Designing a nanobody against a STAS/SEC14 domain protein

A leucine stands out in one loop of the target, a greasy side chain followed by serine, glutamate and asparagine. The target is a STAS/SEC14 domain-containing protein from Flammeovirga, possibly just one domain of it, and the binder was a nanobody. All structures and outcomes here were computed, and none was tested by experiment.

Target sequence: MNKIYTCNAAVIDVTDFPIVTMTCLSENPTHQDIIEFKALKEKVFDKFDTPFVVIDDSSNIKWISSSARAEYGRLLNEHDKRYQNLLRAYFIVAPNKLMKVILNTMNKIFKREIRQYVYDDIDMARSFAELDSEVIKSISNVS

Starting nanobody: DVQLQASGGGSVQAGGSLRLSCVASQNLSTIRIVGWYRQVPGSQRERVALIYNTYPDYAGSVEGRFTISRDNAKNSIYLQMNNLKPEDSAVYYCRAFKGGSYWGQGTQVTVSS

The two are predicted to dock like this:
């Protein structure tokens, strides 16, 4: 069954697998929001057993505190290692400078094992995610 | 920018029903995520229901009692609230996500025991 999964600050949509879309619902996600999102993401992503790609829509975010940024960094570091065998790439929607600065900072602090592509709008992110997913779907049709 | 106008709040006795409406200034057909949130004084705003594309999702406390819907022809989002309880009393806000988040002004719901 196609499903969406939600917590206070996020929606994870798996209805178009192998394209998985995450959307931040909060303009100012708190440290606790990041903890809840991490748990939701693990609950959803741990069930996958074939390759997939992620659209990560952060376009709603206007501010993130230093403690929430630190938690988000830990999340990314852990999840790169956890999912690198199946998660092919993140297609990140980050139209404002805040998220671009945060992502650039994370890339300087630790090695990212999963590829990231950053876009100003979701339509571009989806177009490129769809191209990558065509390869996945071509392989999966043999099974 | 999307402007949202919420209405339909009021006072009702427990067990009663209300239907909230939210009219958008722009075509809702291009908006993937719409929803209803509520807030009591002294608490954070909480999600009540949302629609992702055509797929609705509900907070556990309202599941089975509330129904969210949208009518793209009328640029409107609705919340049908049945079997209302005193703990449902709050200001209800509609929300639309379009490259950012837009909020209605809120409509008060008061449920007396």
């Amino acid at each position: 069954m196609n499903k969406i999964y939600t917590c206070n600050a996020a929606v994870i949509d798996v209805t178009d697998f192998p394209i998985v879309t995450m959307t931040c619902l909060s303009e100012n996600p708190t440290h606790q929001d990041i903890i809840e999102f991490k748990a939701l993401k693990e609950k959803v992503f741990d069930k996958f057993d074939t390759p997939f790609v992620v659209i990560d829509d952060s376009s709603n975010i206007k501010w993130i505190s230093s403690s929430a940024r630190a938690e988000y960094g830990r999340l990314l570091n852990e999840h790169d290692k956890r999912y690198q065998n199946l998660l092919r790439a993140y297609f990140i929607v980050a139209p404002n400078k805040l998220m671009k600065v945060i992502l650039n900072t994370m890339n300087k602090i630790f090695k990212r094992e999963i590829r990231q592509y950053v876009y100003d709008d979701i339509d571009m992110a989806r177009s490129f995610a769809e191209l990558d997913s065509e390869v996945i779907k071509s392989i999966s049709n043999v099974s | 920018d999307v402007q949202l106008q919420a209405s339909g709040g009021g006072s009702v006795q427990a067990g009663g029903s209300l239907r909230l409406s939210c009219v958008a200034s722009q075509n809702l057909s291009t908006i993937r995520i719409v929803g209803w949130y509520r807030q009591v004084p002294g608490s954070q705003r909480e999600r009540v229901a949302l629609i992702y594309n055509t797929y609705p999702d509900y907070a556990g406390s309202v599941e089975g009692r509330f129904t969210i819907s949208r009518d793209n022809a009328k640029n409107s989002i609705y919340l049908q609230m049945n079997n209302l309880k005193p703990e449902d009393s709050a200001v209800y806000y509609c929300r639309a996500f379009k490259g950012g988040s837009y909020w209605g002004q809120g409509t008060q719901v008061t449920v007396s025991s």

Numbering runs sequentially along each chain, without an antibody scheme. Each round mutated the incumbent, the best design so far. The first incumbent had no reliably modelled position on the target.

In round 1, the binder with L50Q and Y55V in CDR2 and G100A in CDR3 was predicted to underperform the incumbent. CDR2 became less hydrophobic at one position and lost a ring at another, but with neither design convincingly docked, contacts could not explain the result.

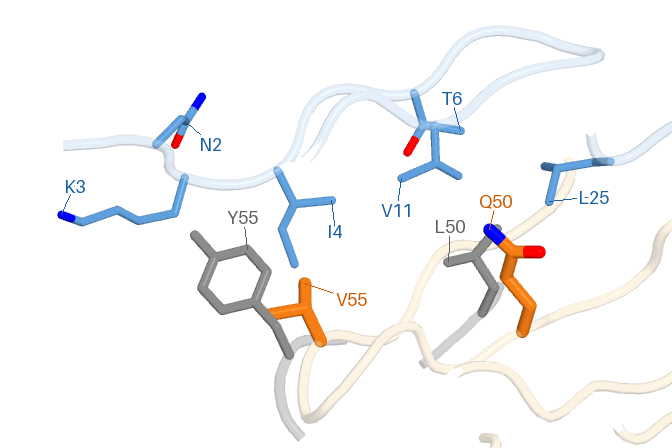
Y55V and L50Q near target Ile4, Thr6 and Val11, with old side chains gray, new ones orange and target residues blue. Dashes in these pictures mark polar contacts in a single prediction; the text counts only contacts that most of the models share.

The round 2 variant, with L50V in CDR2 and R95K and G100D in CDR3, looked like a worse binder in the prediction. It shortened a hydrophobic side chain, exchanged one positive residue for another and added an acid. Its placement remained uncertain.

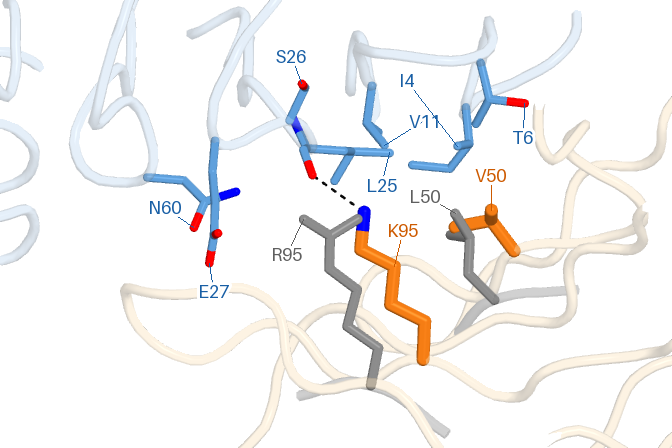
R95K and L50V with target Thr6, Val11, Leu25 and Glu27.

With Y52L in CDR2 and G99L in CDR3, predicted binding weakened in round 3. Leucine offers greasy surface, but lacks tyrosine's hydroxyl and glycine's backbone freedom. No dependable interface emerged to show whether either mattered.

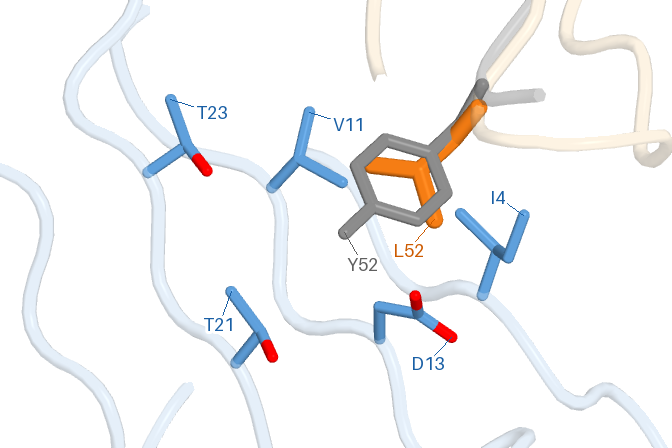
Y52L with target Ile4, Val11 and Asp13.

Round 4 assessed R95Q and S101Y, and the binder was predicted to fall short of the incumbent. CDR3 lost a positive charge and gained a bulky ring, again without settling on the target.

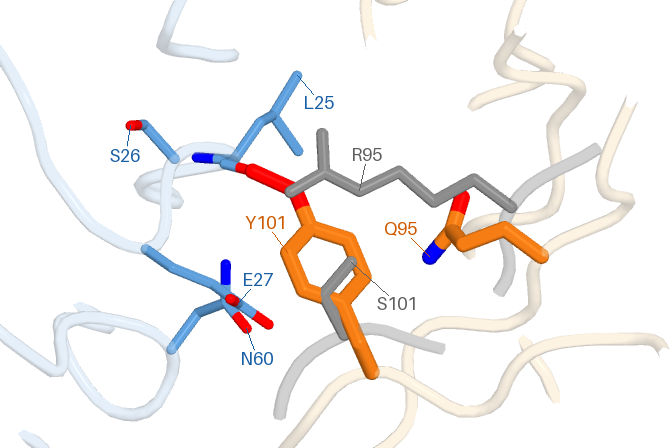
S101Y and R95Q with target Leu25, Glu27 and Asn60.

In round 5, the binder with Y55A, G100L and S101L was expected to bind less well than the incumbent. Trimming a CDR2 ring while making CDR3 greasier left the docking unresolved and the cause unknown.

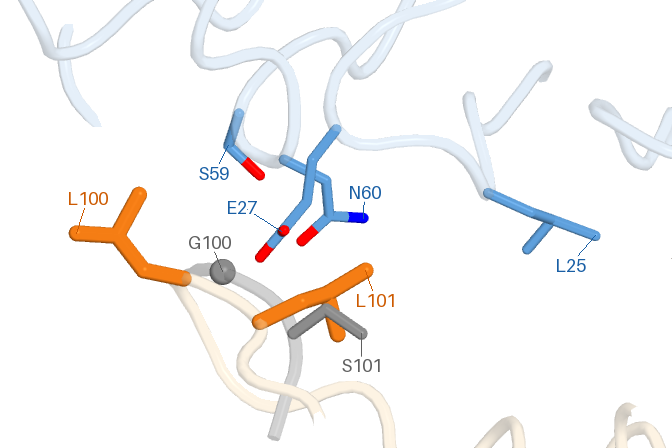
S101L and G100L with target Leu25, Glu27 and Asn60.

The Y52N and Y55L variant of round 6 looked neither better nor worse in the prediction. Two CDR2 tyrosines went at no apparent cost, but a tie between two uncertain complexes said little about what those positions could contribute.

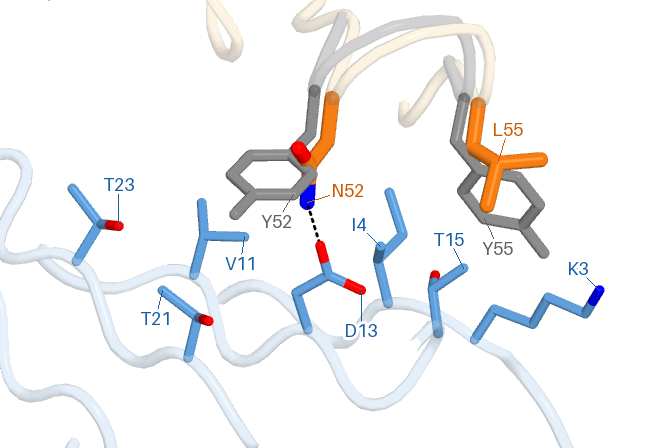
Y52N and Y55L with target Ile4, Val11, Asp13 and Thr15.

With I33V in CDR1 and Y52R in CDR2, modelled binding weakened in round 7. Arginine can pair with acidic side chains, but no trustworthy arrangement supported such a pairing here. The starting design remained the incumbent.

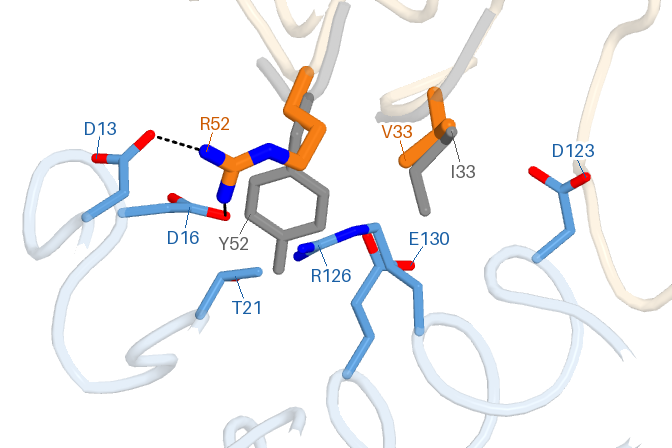
Y52R and I33V, with the old binder laid onto the new pose, and target Asp13, Asp16, Asp123 and Glu130.

Round 8 assessed Y55F and R95K, and the binder was predicted to outperform the incumbent by a wide margin. A well-defined complex replaced the uncertain one. In CDR2, Phe55 lay against target Ile4 and Thr15, while in CDR3, Lys95 hydrogen-bonded to the backbone of target Leu25. Dropping tyrosine's hydroxyl may have suited the ring to that partly hydrophobic strand surface. Neither mutation was tried alone, however, and R95K had also appeared in the weaker variant of round 2. Both were carried forward.

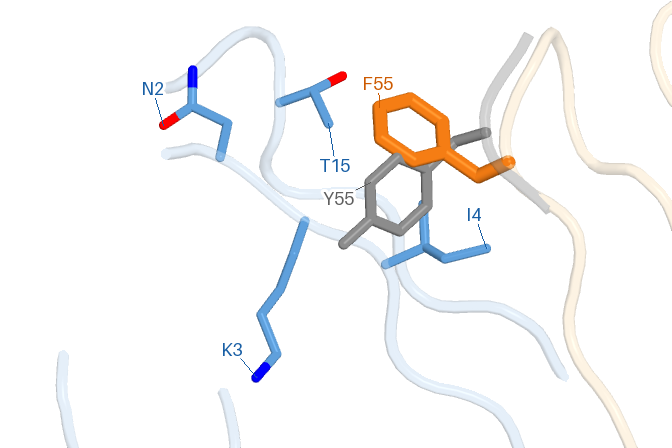
Y55F with target Ile4 and Thr15.

In round 9, the binder with N53H and D57T in CDR2 and K95F in CDR3 was predicted to outbind the incumbent. Phe95 traded lysine's backbone hydrogen bond for packing against target Leu25, a natural partner for a nonpolar ring. Thr57 touched and hydrogen-bonded to target Thr6 as aspartate had, now without a charge. Asn53 had grazed target Asp13, whereas His53 made no lasting contact.

The interface also shifted elsewhere. Framework Tyr37 gained a hydrogen bond to the backbone of target Asn8, and framework Gln44 gained bonds to target Thr30 and Asp33. Binder Ile33, Phe55 and Ser101 lost their packing with target Thr23, Thr15 and Glu27, respectively. The credit could not be divided, and all three mutations entered the incumbent.

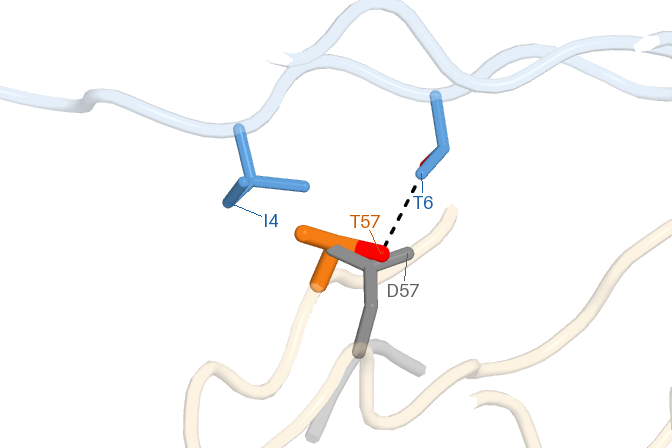
D57T with target Ile4 and Thr6.

The L50F and S101P variant of round 10 looked like a far worse binder in the prediction. Binder Leu50 had rested against target Thr6, and binder Ser101 had hydrogen-bonded to target Asn60 and the backbone of Leu25. Now the complex was no longer well defined. Proline has neither a hydroxyl nor a backbone NH to donate, and phenylalanine may have crowded Thr6, so either could have been responsible.

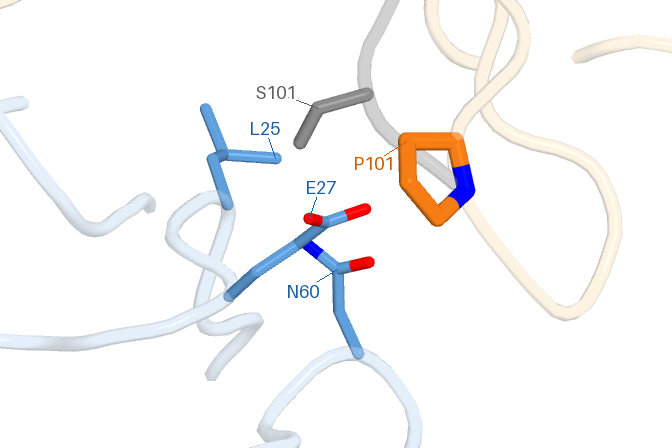
S101P with target Leu25, Glu27 and Asn60.

With R32N in CDR1 and F55H in CDR2, predicted binding improved in round 11. His55 kept phenylalanine's contact with target Ile4 and added a hydrogen bond to target Asn2. A ring bearing polar nitrogens plausibly suited this spot, where a hydrophobic residue adjoins an amide. Binder position 32 had no persistent contact before or after, though removing its charge could have helped indirectly. Both mutations were kept.

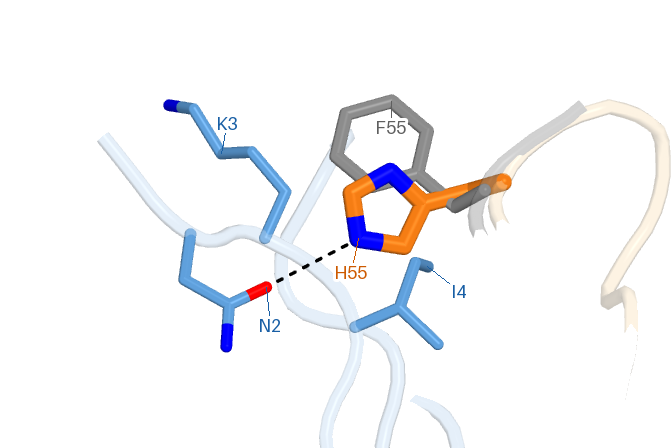
F55H with target Asn2, Lys3 and Ile4.

Round 12 assessed L50F and T57E, and the binder was predicted to fall far below the incumbent. Both original CDR2 residues had touched target Thr6, with Thr57 also hydrogen-bonding to it, and the variant could not be placed reliably. Two larger side chains may have overfilled that space. Charge alone was a less persuasive explanation, since Asp57 had earlier bonded to the same threonine.

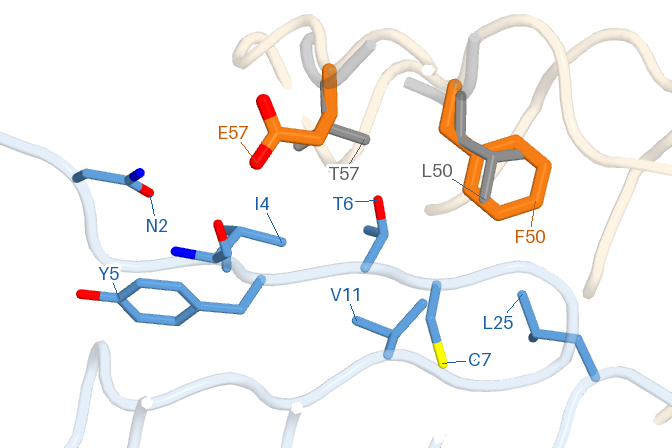
L50F and T57E with target Ile4, Thr6 and Cys7.

In round 13, the binder with Y52N, F95H and S101Y was predicted to underperform the incumbent badly. Its docking became uncertain. Binder Tyr52 had covered target Ile4, Val11 and Asp13 and hydrogen-bonded to the aspartate, a span that asparagine probably could not match. Histidine offered target Leu25 a more polar partner than Phe95. Tyrosine may also have been too large to replace Ser101, which had touched target Glu27 and bonded to Leu25 and Asn60. Y52N had been part of the tie in round 6, but there was then no defined interface to lose.

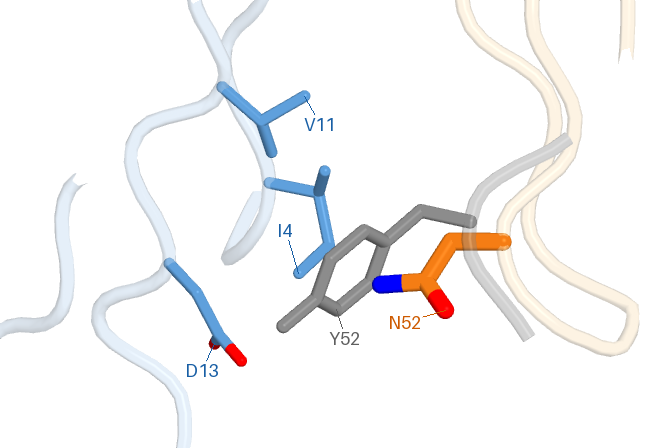
Y52N, with the variant laid onto the earlier design's pose, and target Ile4, Val11 and Asp13.

The round 14 variant, with L50N, F95Y and G100R, looked far worse in the prediction. It had no convincing binding mode. Polar groups had been added where binder Leu50 met target Thr6 and Phe95 met target Leu25, and burying them may have been costly. Arginine also added bulk and charge where Gly100 had only brushed target Asn60.

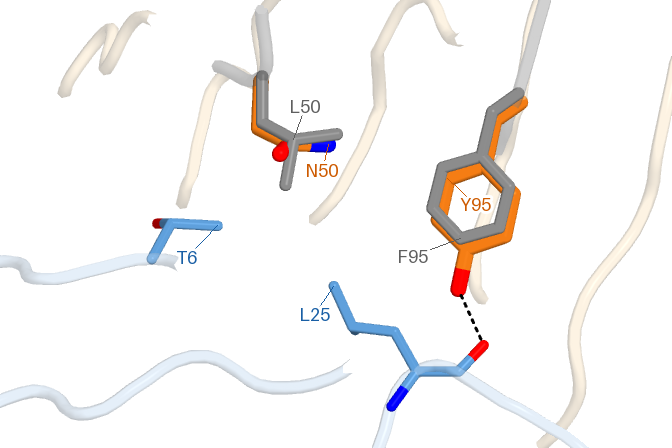
F95Y and L50N with target Thr6 and Leu25.

With I33E, H55Y and T57D, predicted binding weakened sharply in round 15. The complex lost its definition. Glutamate put a charge where binder Ile33 had leaned on target Leu25, probably a poor match. Tyrosine may have failed to reproduce the bond from His55 to target Asn2. Aspartate at binder position 57 had contacted target Thr6 in round 8, making it a less obvious culprit.

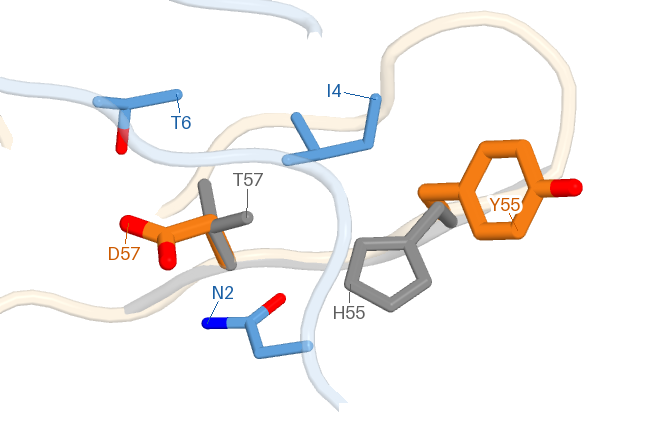
T57D and H55Y, with the variant laid onto the earlier design's pose, and target Asn2, Ile4 and Thr6.

Round 16 assessed F95N, F97N and G99D, and the binder was predicted to do much worse than the incumbent. No reliable interface remained. Both CDR3 phenylalanines had lain against target Leu25, and Phe97 had also reached target Thr23 and Asn60. Small amides likely could not replace that nonpolar cover, while aspartate added a charge where Gly99 had skimmed Asn60.

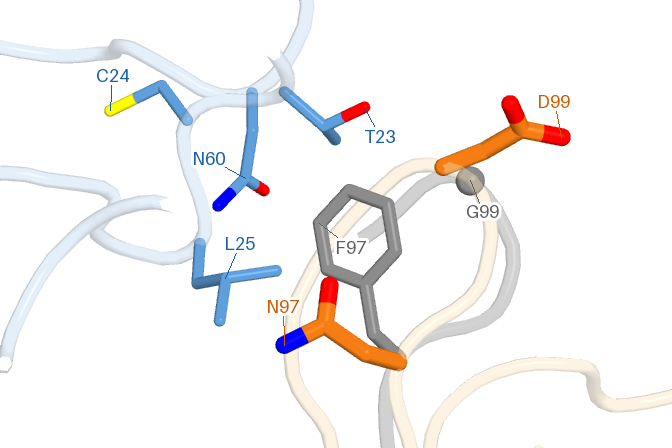
F97N and G99D, with the variant laid onto the earlier design's pose, and target Thr23, Leu25 and Asn60.

The best design overall came from round 11. It differed from the start by R32N, N53H, Y55H, D57T and R95F, and was predicted to bind far better, through a well-defined interface.

Final nanobody: DVQLQASGGGSVQAGGSLRLSCVASQNLSTINIVGWYRQVPGSQRERVALIYHTHPTYAGSVEGRFTISRDNAKNSIYLQMNNLKPEDSAVYYCFAFKGGSYWGQGTQVTVSS

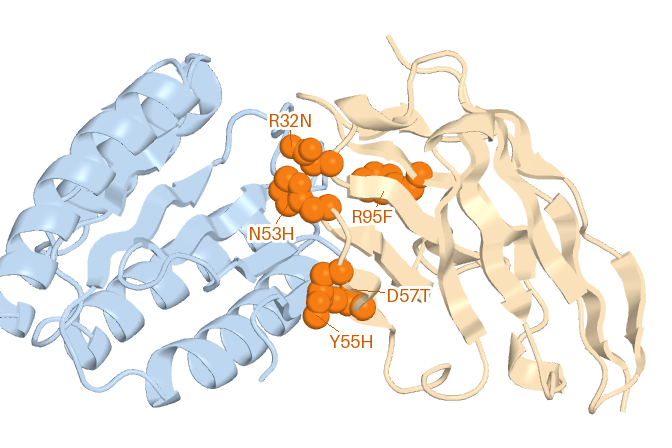
The whole final complex, with the target pale blue, the binder pale orange and side chains that differ from the start as orange spheres.

The predictions favored a binder that surrounded target Leu25 with hydrophobic side chains, supplied by Ile33, Phe95 and Phe97, while a small Ser101 hydrogen-bonded to the leucine's backbone and to target Asn60. Along the target's strands they favored mixed chemistry. Binder Tyr52 spanned Ile4, Val11 and Asp13, His55 offered a ring to Ile4 and a hydrogen bond to Asn2, and the modestly sized Leu50 and Thr57 flanked Thr6. The framework supplied polar contacts, with Tyr37, Arg45 and Arg47 bonding within target residues Thr6 to Asn8 and Gln44 reaching Thr30 and Asp33, although none of these was mutated.

The predictions disfavored variants with polar or charged replacements in the cluster around target Leu25, larger side chains beside target Thr6, or loss of the binder's Tyr52 or Ser101. Because every round combined mutations, these preferences remained inferences rather than isolated effects.